The starting design is a 63-residue minibinder that sits against a putative quinol monooxygenase from Bradyrhizobium, using mainly its second helix and its C-terminal tail. All structures and binding outcomes described here are computed predictions, not measurements.

Target sequence: MAKLAIVATIKTVPGKRDEYLKHLRAHRHRCLTGEPGTLSFEILVPREEADTLLLYEVYASDDAFQTHWTGASIQQMRQDAGGLQVSISGVRSDLIE

Starting design: QSLPDVKFKSKEDQKLFEELFRRAAALVKKGSPASEKEIERLEKKQEELQRKNGVPVRYFFLL

Predicted structure:
């Protein structure tokens, strides 16, 4: 079965993108060092769009994503980013290698 | 926490989708492990409504 990729867009509270990004980078680090099934976690800052971040995440399997989704790092991220996020929306995709 | 900017032709389905989102968002904010199965159930219903209304399926509780 294919690896699971997630492509997502985050809208941050106006003026709060840099603060949000600090927490998101810490979350990324915790996932990549603590979750063997989290294979990639890339954060993109759009060059032409304010208050927006893009995510590209790759998981070894659906089970690996479930482990990430129920993990300690995402729970910490939700606490840290409280009040800084307007929305997140994304798609789940099969990664073609 | 804002409602997704997703528009359905069905007003009834629009209301249900928004209610499912609010319920799931409250559980996610709470952060209890006991809520995880309910959040998954609510996400599956949102998935079904998006397909029913012919809109691209998106997910709202990622990171």
């Amino acid at each position: 079965m294919a690896k699971l990729a997630i492509v997502a867009t985050i809208k941050t509270v106006p003026g709060k993108r840099d603060e949000y990004l600090k927490h998101l980078r810490a979350h990324r680090h915790r996932c990549l060092t603590g979750e063997p099934g989290t294979l990639s976690f890339e954060i993109l800052v759009p060059r032409e769009e304010a208050d927006t971040l893009l995510l590209y995440e790759v998981y070894a399997s659906d089970d690996a994503f479930q482990t990430h989704w129920t993990g300690a790092s995402i729970q910490q991220m939700r606490q840290d980013a409280g009040g800084l996020q307007v929305s997140i929306s994304g798609v789940r995709s099969d990664l073609i290698e | 926490q804002s409602l997704p900017d997703v528009k359905f032709k069905s007003k009834e389905d629009q209301k249900l989708f928004e209610e499912l989102f609010r319920r799931a968002a409250a559980l996610v904010k709470k952060g209890s492990p006991a809520s995880e199965k309910e959040i998954e159930r609510l996400e599956k219903k949102q998935e079904e409504l998006q397909r029913k209304n012919g809109v691209p399926v998106r997910y709202f509780f990622l990171l």

On the binder's second helix, Glu36 and Ile39 meet the target's helical Trp69, and Glu43 pairs with target Arg92. The tail, Arg58 to Leu63, runs along the target strand spanning Ile88 to Arg92 and ends among the target's helices. Binder Val28, on the first helix, rests on target Arg78, and binder Ser2 makes a backbone hydrogen bond with target Val86. Each variant is compared with the baseline, the best design so far.

The first variant combines Ala24 to Gly with Leu63 to Ile. Ala24, in the first helix, has no lasting target contact, whereas Leu63 nestles against target Ile74, Met77 and Ile88 and hydrogen-bonds through its backbone to target His27 and His68. Swapping in the pair is predicted to leave an about equally good binder, so the baseline stays. Ile63 keeps the same partners and Gly24 still has none, though some contacts elsewhere rearrange. The tail's end appears to accept either branched hydrocarbon.

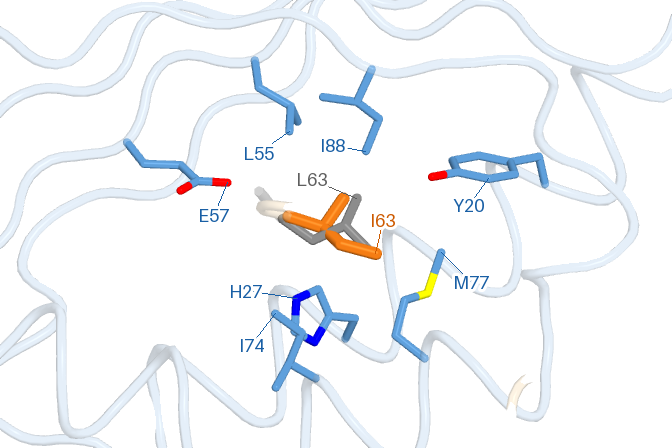
Leu63 to Ile near target His27, Ile74, Met77 and Ile88, with the old side chain gray, the new one orange and target residues blue. The close-ups each come from a single predicted structure, whose polar contacts are dashed; the description keeps to bonds found in a majority of the models.

Next, Glu43 to Arg replaces the second-helix residue that forms a salt bridge with target Arg92. The computed verdict is greatly reduced binding, and the replacement is dropped. The variant cannot be placed reliably on the target. A likely cause is that one positive side chain now faces another.

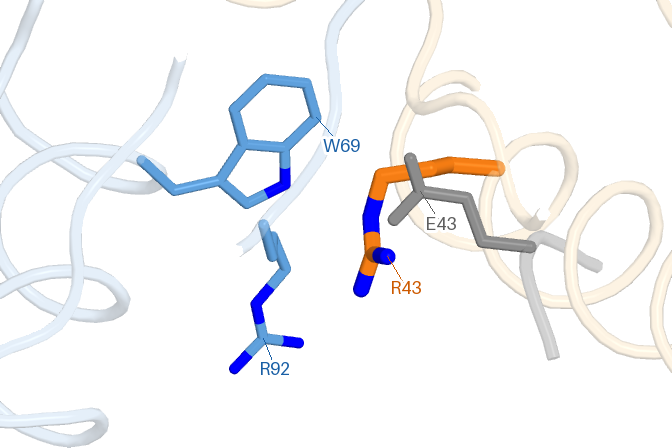
Glu43 to Arg, with target Trp69 and Arg92.

In the tail, Tyr59 lies against target Arg92 and pairs its backbone with target Gly90. When you put Tyr59 to Gln into the binder, predicted affinity falls, so Tyr59 stays. Glutamine keeps both interactions and adds a hydrogen bond to the backbone of target Arg92, while binder Arg58 loses touch with target Val91. The added bond apparently cannot replace a broad aromatic face against arginine.

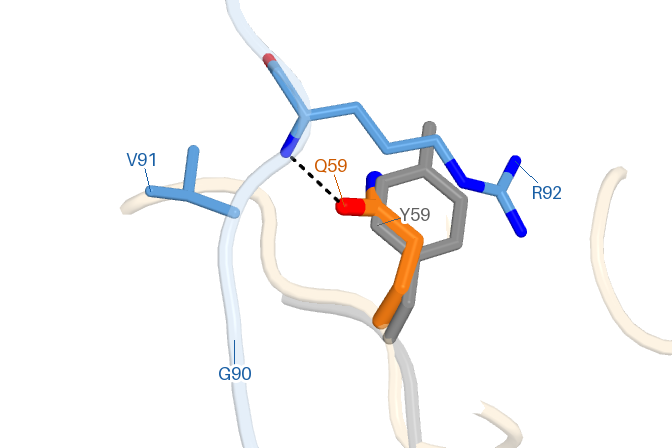
Tyr59 to Gln, with target Gly90, Val91 and Arg92.

Glu43 to Ser puts a small, neutral side chain in place of the salt-bridge partner of target Arg92. Against the baseline, this is predicted to make a poorer binder, and it is not kept. Ser43 makes no consistent target contact. The penalty is milder than with arginine, as expected if serine only removes an attraction while arginine also adds repulsion.

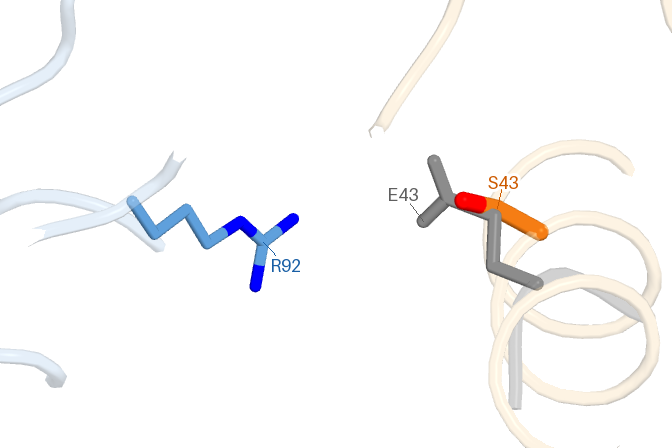
Glu43 to Ser, with target Arg92.

Ile39 to Trp enlarges the second-helix side chain that leans on target Trp69. Swapping it in is predicted to leave a far weaker binder, so the baseline stands. Trp39 still touches target Trp69, but the binder shifts its position. Probably the large ring cannot fit without displacing the helix.

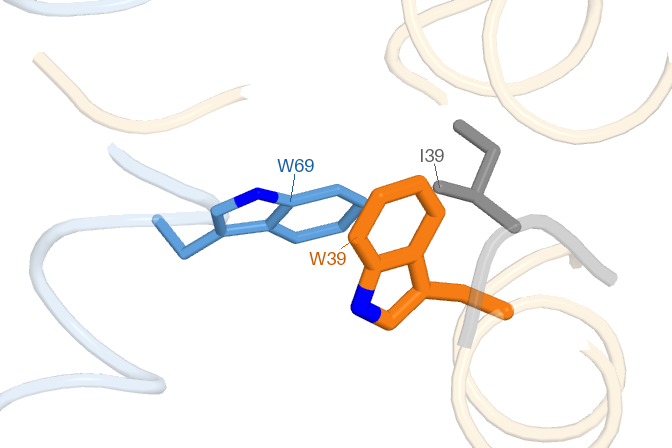
Ile39 to Trp, with target Trp69.

One helical turn away, Glu36 to Leu changes a residue lying against target Trp69 and Thr70. The modelled verdict is improved binding, and this variant becomes the baseline. Leu36 has the same partners, so the gain likely comes from the character of the contact. Leucine can cover an aromatic surface without the cost of stripping water from a charged group.

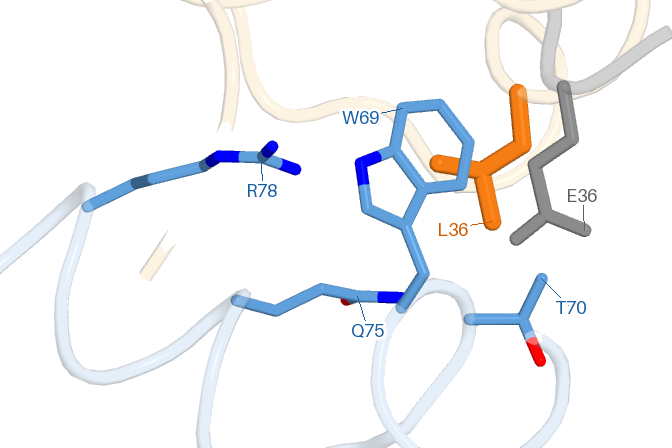
Glu36 to Leu, with target Trp69, Thr70, Gln75 and Arg78.

In this baseline, Glu43 only grazes target Trp69 and Arg92. When you put in Glu43 to Lys, predicted affinity falls steeply, and glutamate is retained. As with arginine, no dependable bound arrangement emerges. Charges act over a distance, so a positive group here may be repelled by target Arg92 even without close contact.

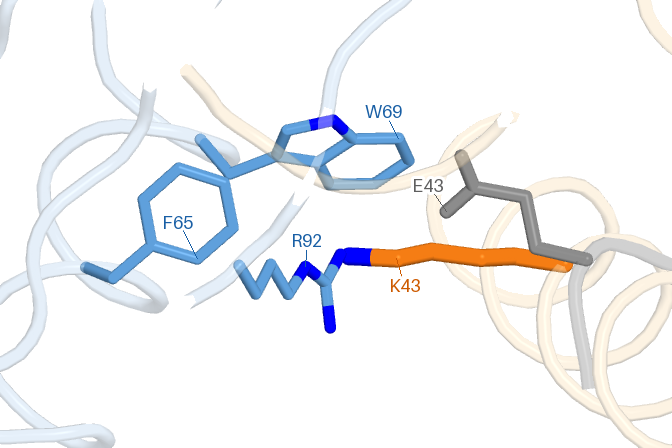
Glu43 to Lys, laid onto the earlier design's pose, with target Phe65, Trp69 and Arg92.

Arg58 to Ala trims a tail residue that hydrogen-bonds to target Ser89 and lies along it and target Gly90 and Val91. Against the baseline, binding is predicted to be about unchanged, and Arg58 stays. Alanine merely brushes target Ser89 and Gly90, and the tail's end loses some packing. The contacts alone do not explain this tolerance, though exposed hydrogen bonds often add little because water offers alternatives.

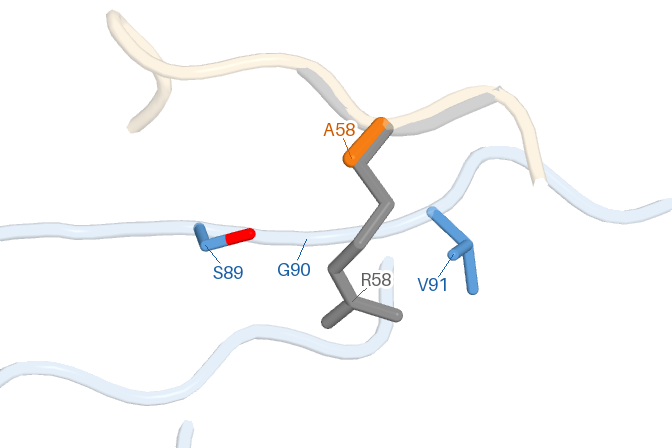
Arg58 to Ala, with target Ser89, Gly90 and Val91.

Now take Tyr59 to Lys together with Phe60 to Leu. The old rings rest on target Arg92 and Ser89, respectively. Swapping in both is expected to leave a much weaker binder, and neither is kept. Lys59 retains the backbone pairing and reaches target Phe65, but brings its positive charge close to target Arg92. Leu60 still meets target Ser89, while binder Arg58 loses its hydrogen bonds there. Repulsion is a plausible cause, but the two replacements cannot be judged separately.

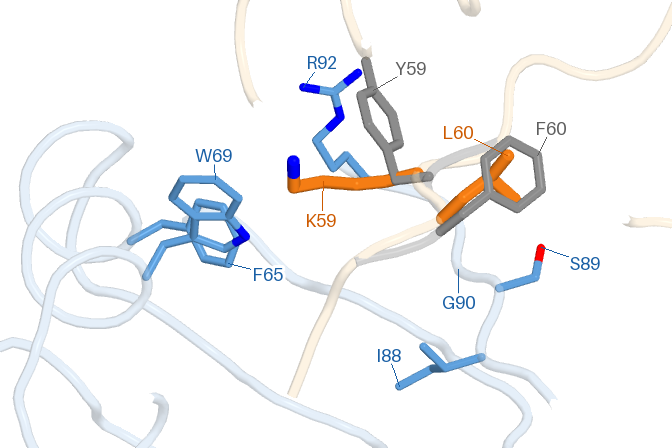
Tyr59 to Lys and Phe60 to Leu, with target Phe65, Ser89, Gly90 and Arg92.

Leu62 to Trp alters the tail residue tucked against target Ile6, Ile88 and Gly90. The predicted verdict is sharply reduced binding, so leucine remains. Trp62 touches target Ile6, Phe65 and Trp69 and hydrogen-bonds to target Glu57, but gives up target Ile88 and Gly90. Binder Arg58 also loses bonds to that strand, suggesting that the bulky ring disturbs how the tail is seated.

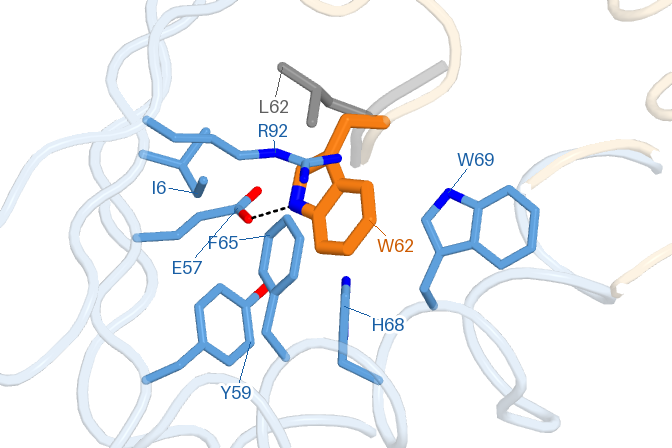
Leu62 to Trp, with target Ile6, Glu57, Phe65 and Trp69.

Tyr59 to Glu places an acid where the ring lies against target Arg92. When you put it into the binder, computed affinity falls a long way, and the baseline is unchanged. Glu59 forms a salt bridge with target Arg92 and keeps the backbone pairing, while binder Arg58 loses its bond to the backbone of target Ser89. As with glutamine, a new polar interaction seems a poor trade for the tyrosine ring.

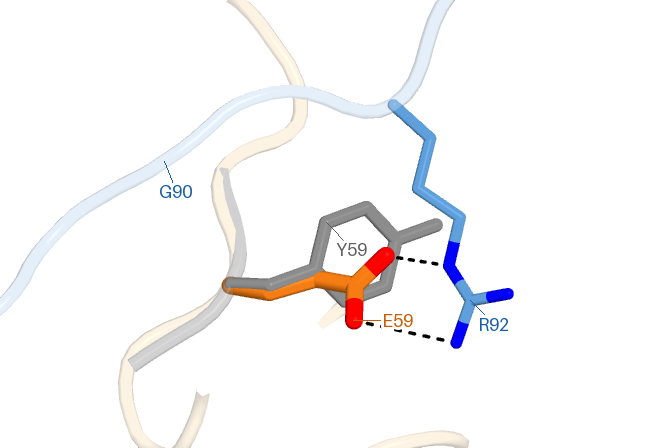
Tyr59 to Glu, with target Gly90 and Arg92.

Ile39 to Val removes one carbon from a side chain in contact with target Trp69. Against the baseline, it is predicted to make a better binder, and Val39 is carried forward with Leu36. Valine keeps the same contact. Read alongside the tryptophan variant, this suggests a tight space where a compact nonpolar group lets the helix settle more comfortably.

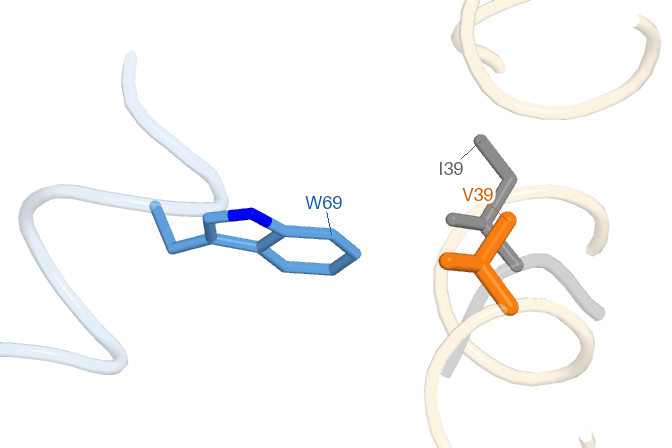
Ile39 to Val, with target Trp69.

Another variant joins Leu36 to Met with Val57 to Tyr. Leu36 covers target Trp69 and Thr70, while Val57, in the loop leading into the tail, skims target Gly90 and Val91. Swapping in the two is predicted to leave a far weaker binder, and both are set aside. Met36 keeps only target Trp69, Tyr57 hardly reaches target Val91, and the tail loses contacts with target Ile88 and Met77. Looser packing may be responsible, arising from either replacement or both.

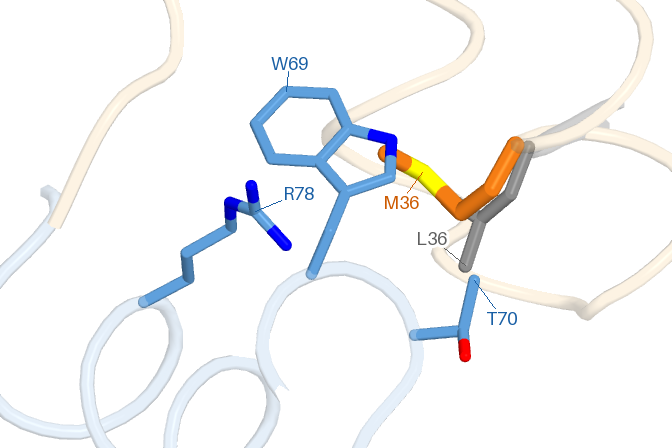
Leu36 to Met, with target Trp69, Thr70 and Arg78.

Val39 to Asp and Phe60 to Tyr together change the residues resting on target Trp69 and Ser89, respectively. The computed verdict is greatly reduced binding, so the baseline stands. Asp39 scarcely meets target Trp69, whereas Tyr60 keeps its partner. A charged group beside the target's tryptophan is the natural suspect, although the new hydroxyl at position 60 may also contribute.

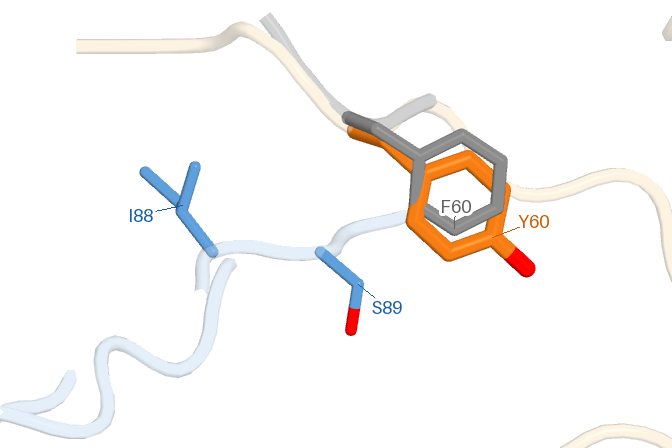
Phe60 to Tyr, with target Ile88 and Ser89.

Glu40 to Gln and Lys45 to Gln neutralize two residues of the second helix. Glu40 hydrogen-bonds to target Gln66, and Lys45 has no regular target partner. When you put both into the binder, predicted affinity rises, and the variant becomes the baseline. Gln40 keeps the hydrogen bond and now also lies against target Trp69, while Gln45 remains without a partner. The tail gains a contact with target Phe65 and loses others with target Ile88 and Met77. A neutral amide may sit more easily beside the tryptophan than an acid does, but neither replacement is tested alone.

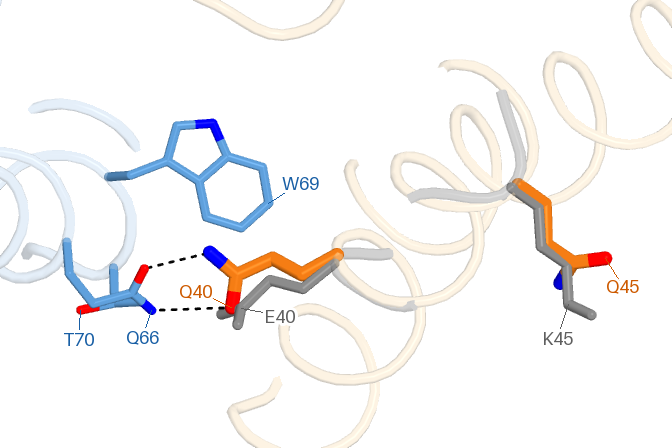
Glu40 to Gln and Lys45 to Gln, with target Gln66, Trp69 and Thr70.

Tyr59 to His with Phe60 to Thr puts smaller, more polar residues in place of the rings on target Arg92 and Ser89. Against the baseline, the pair is predicted to make a much poorer binder, and it is not adopted. His59 keeps the backbone pairing and touches target Val91 and Arg92, but Thr60 leaves target Ser89 and only brushes target Ile88. Reduced packing surface at one or both positions is a reasonable explanation.

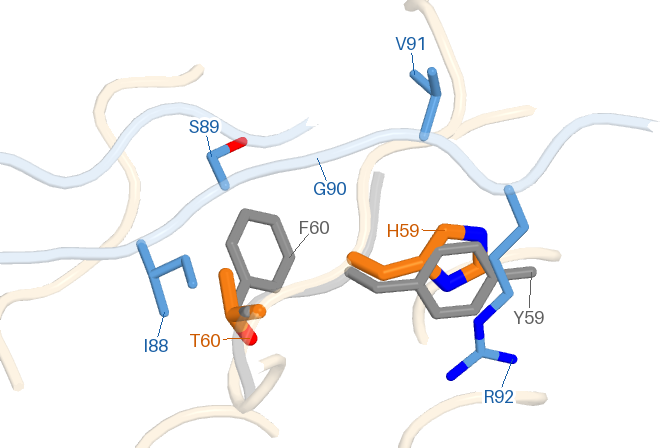
Tyr59 to His and Phe60 to Thr, with the target strand from Ile88 to Arg92.

The best design overall carries Glu36 to Leu, Ile39 to Val, Glu40 to Gln and Lys45 to Gln. It is predicted to bind far better than the starting design, and its interface is modelled with confidence.

Final design: QSLPDVKFKSKEDQKLFEELFRRAAALVKKGSPASLKEVQRLEKQQEELQRKNGVPVRYFFLL

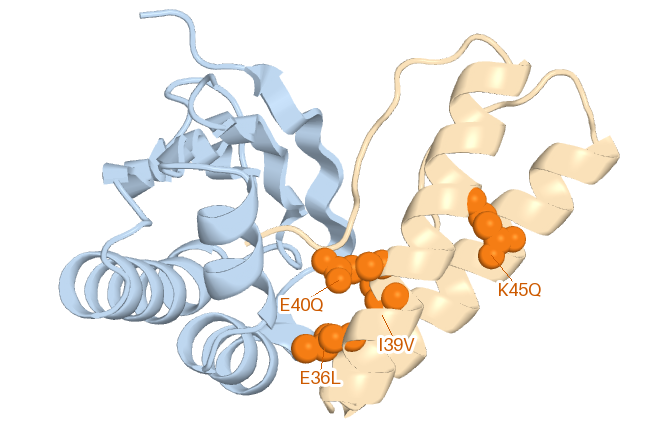
The whole final complex, with the target pale blue, the binder pale orange and the side chains that differ from the start as orange spheres.

For this target, the predictions favor an uncharged, closely fitting helix face around its Trp69. That means leucine at binder position 36 and compact valine at 39, where tryptophan is costly. Glutamine at 40, bonding to target Gln66, also appears suitable, with the caveat that it is seen only alongside glutamine at 45. Binder position 43 is best kept acidic, facing target Arg92, and a positive charge there is especially to be avoided.

Along the target strand, the predictions favor a tail with tyrosine at 59, pairing its backbone with target Gly90 and laying its ring on target Arg92, and with leucine rather than tryptophan at 62. Phenylalanine is the cautious choice at 60, since it is changed only in pairs, while positions 58 and 63 show some tolerance. Avoid giving up a well-fitted side chain just to add a hydrogen bond or salt bridge: at binder positions 59 and 62, that trade lowers predicted binding.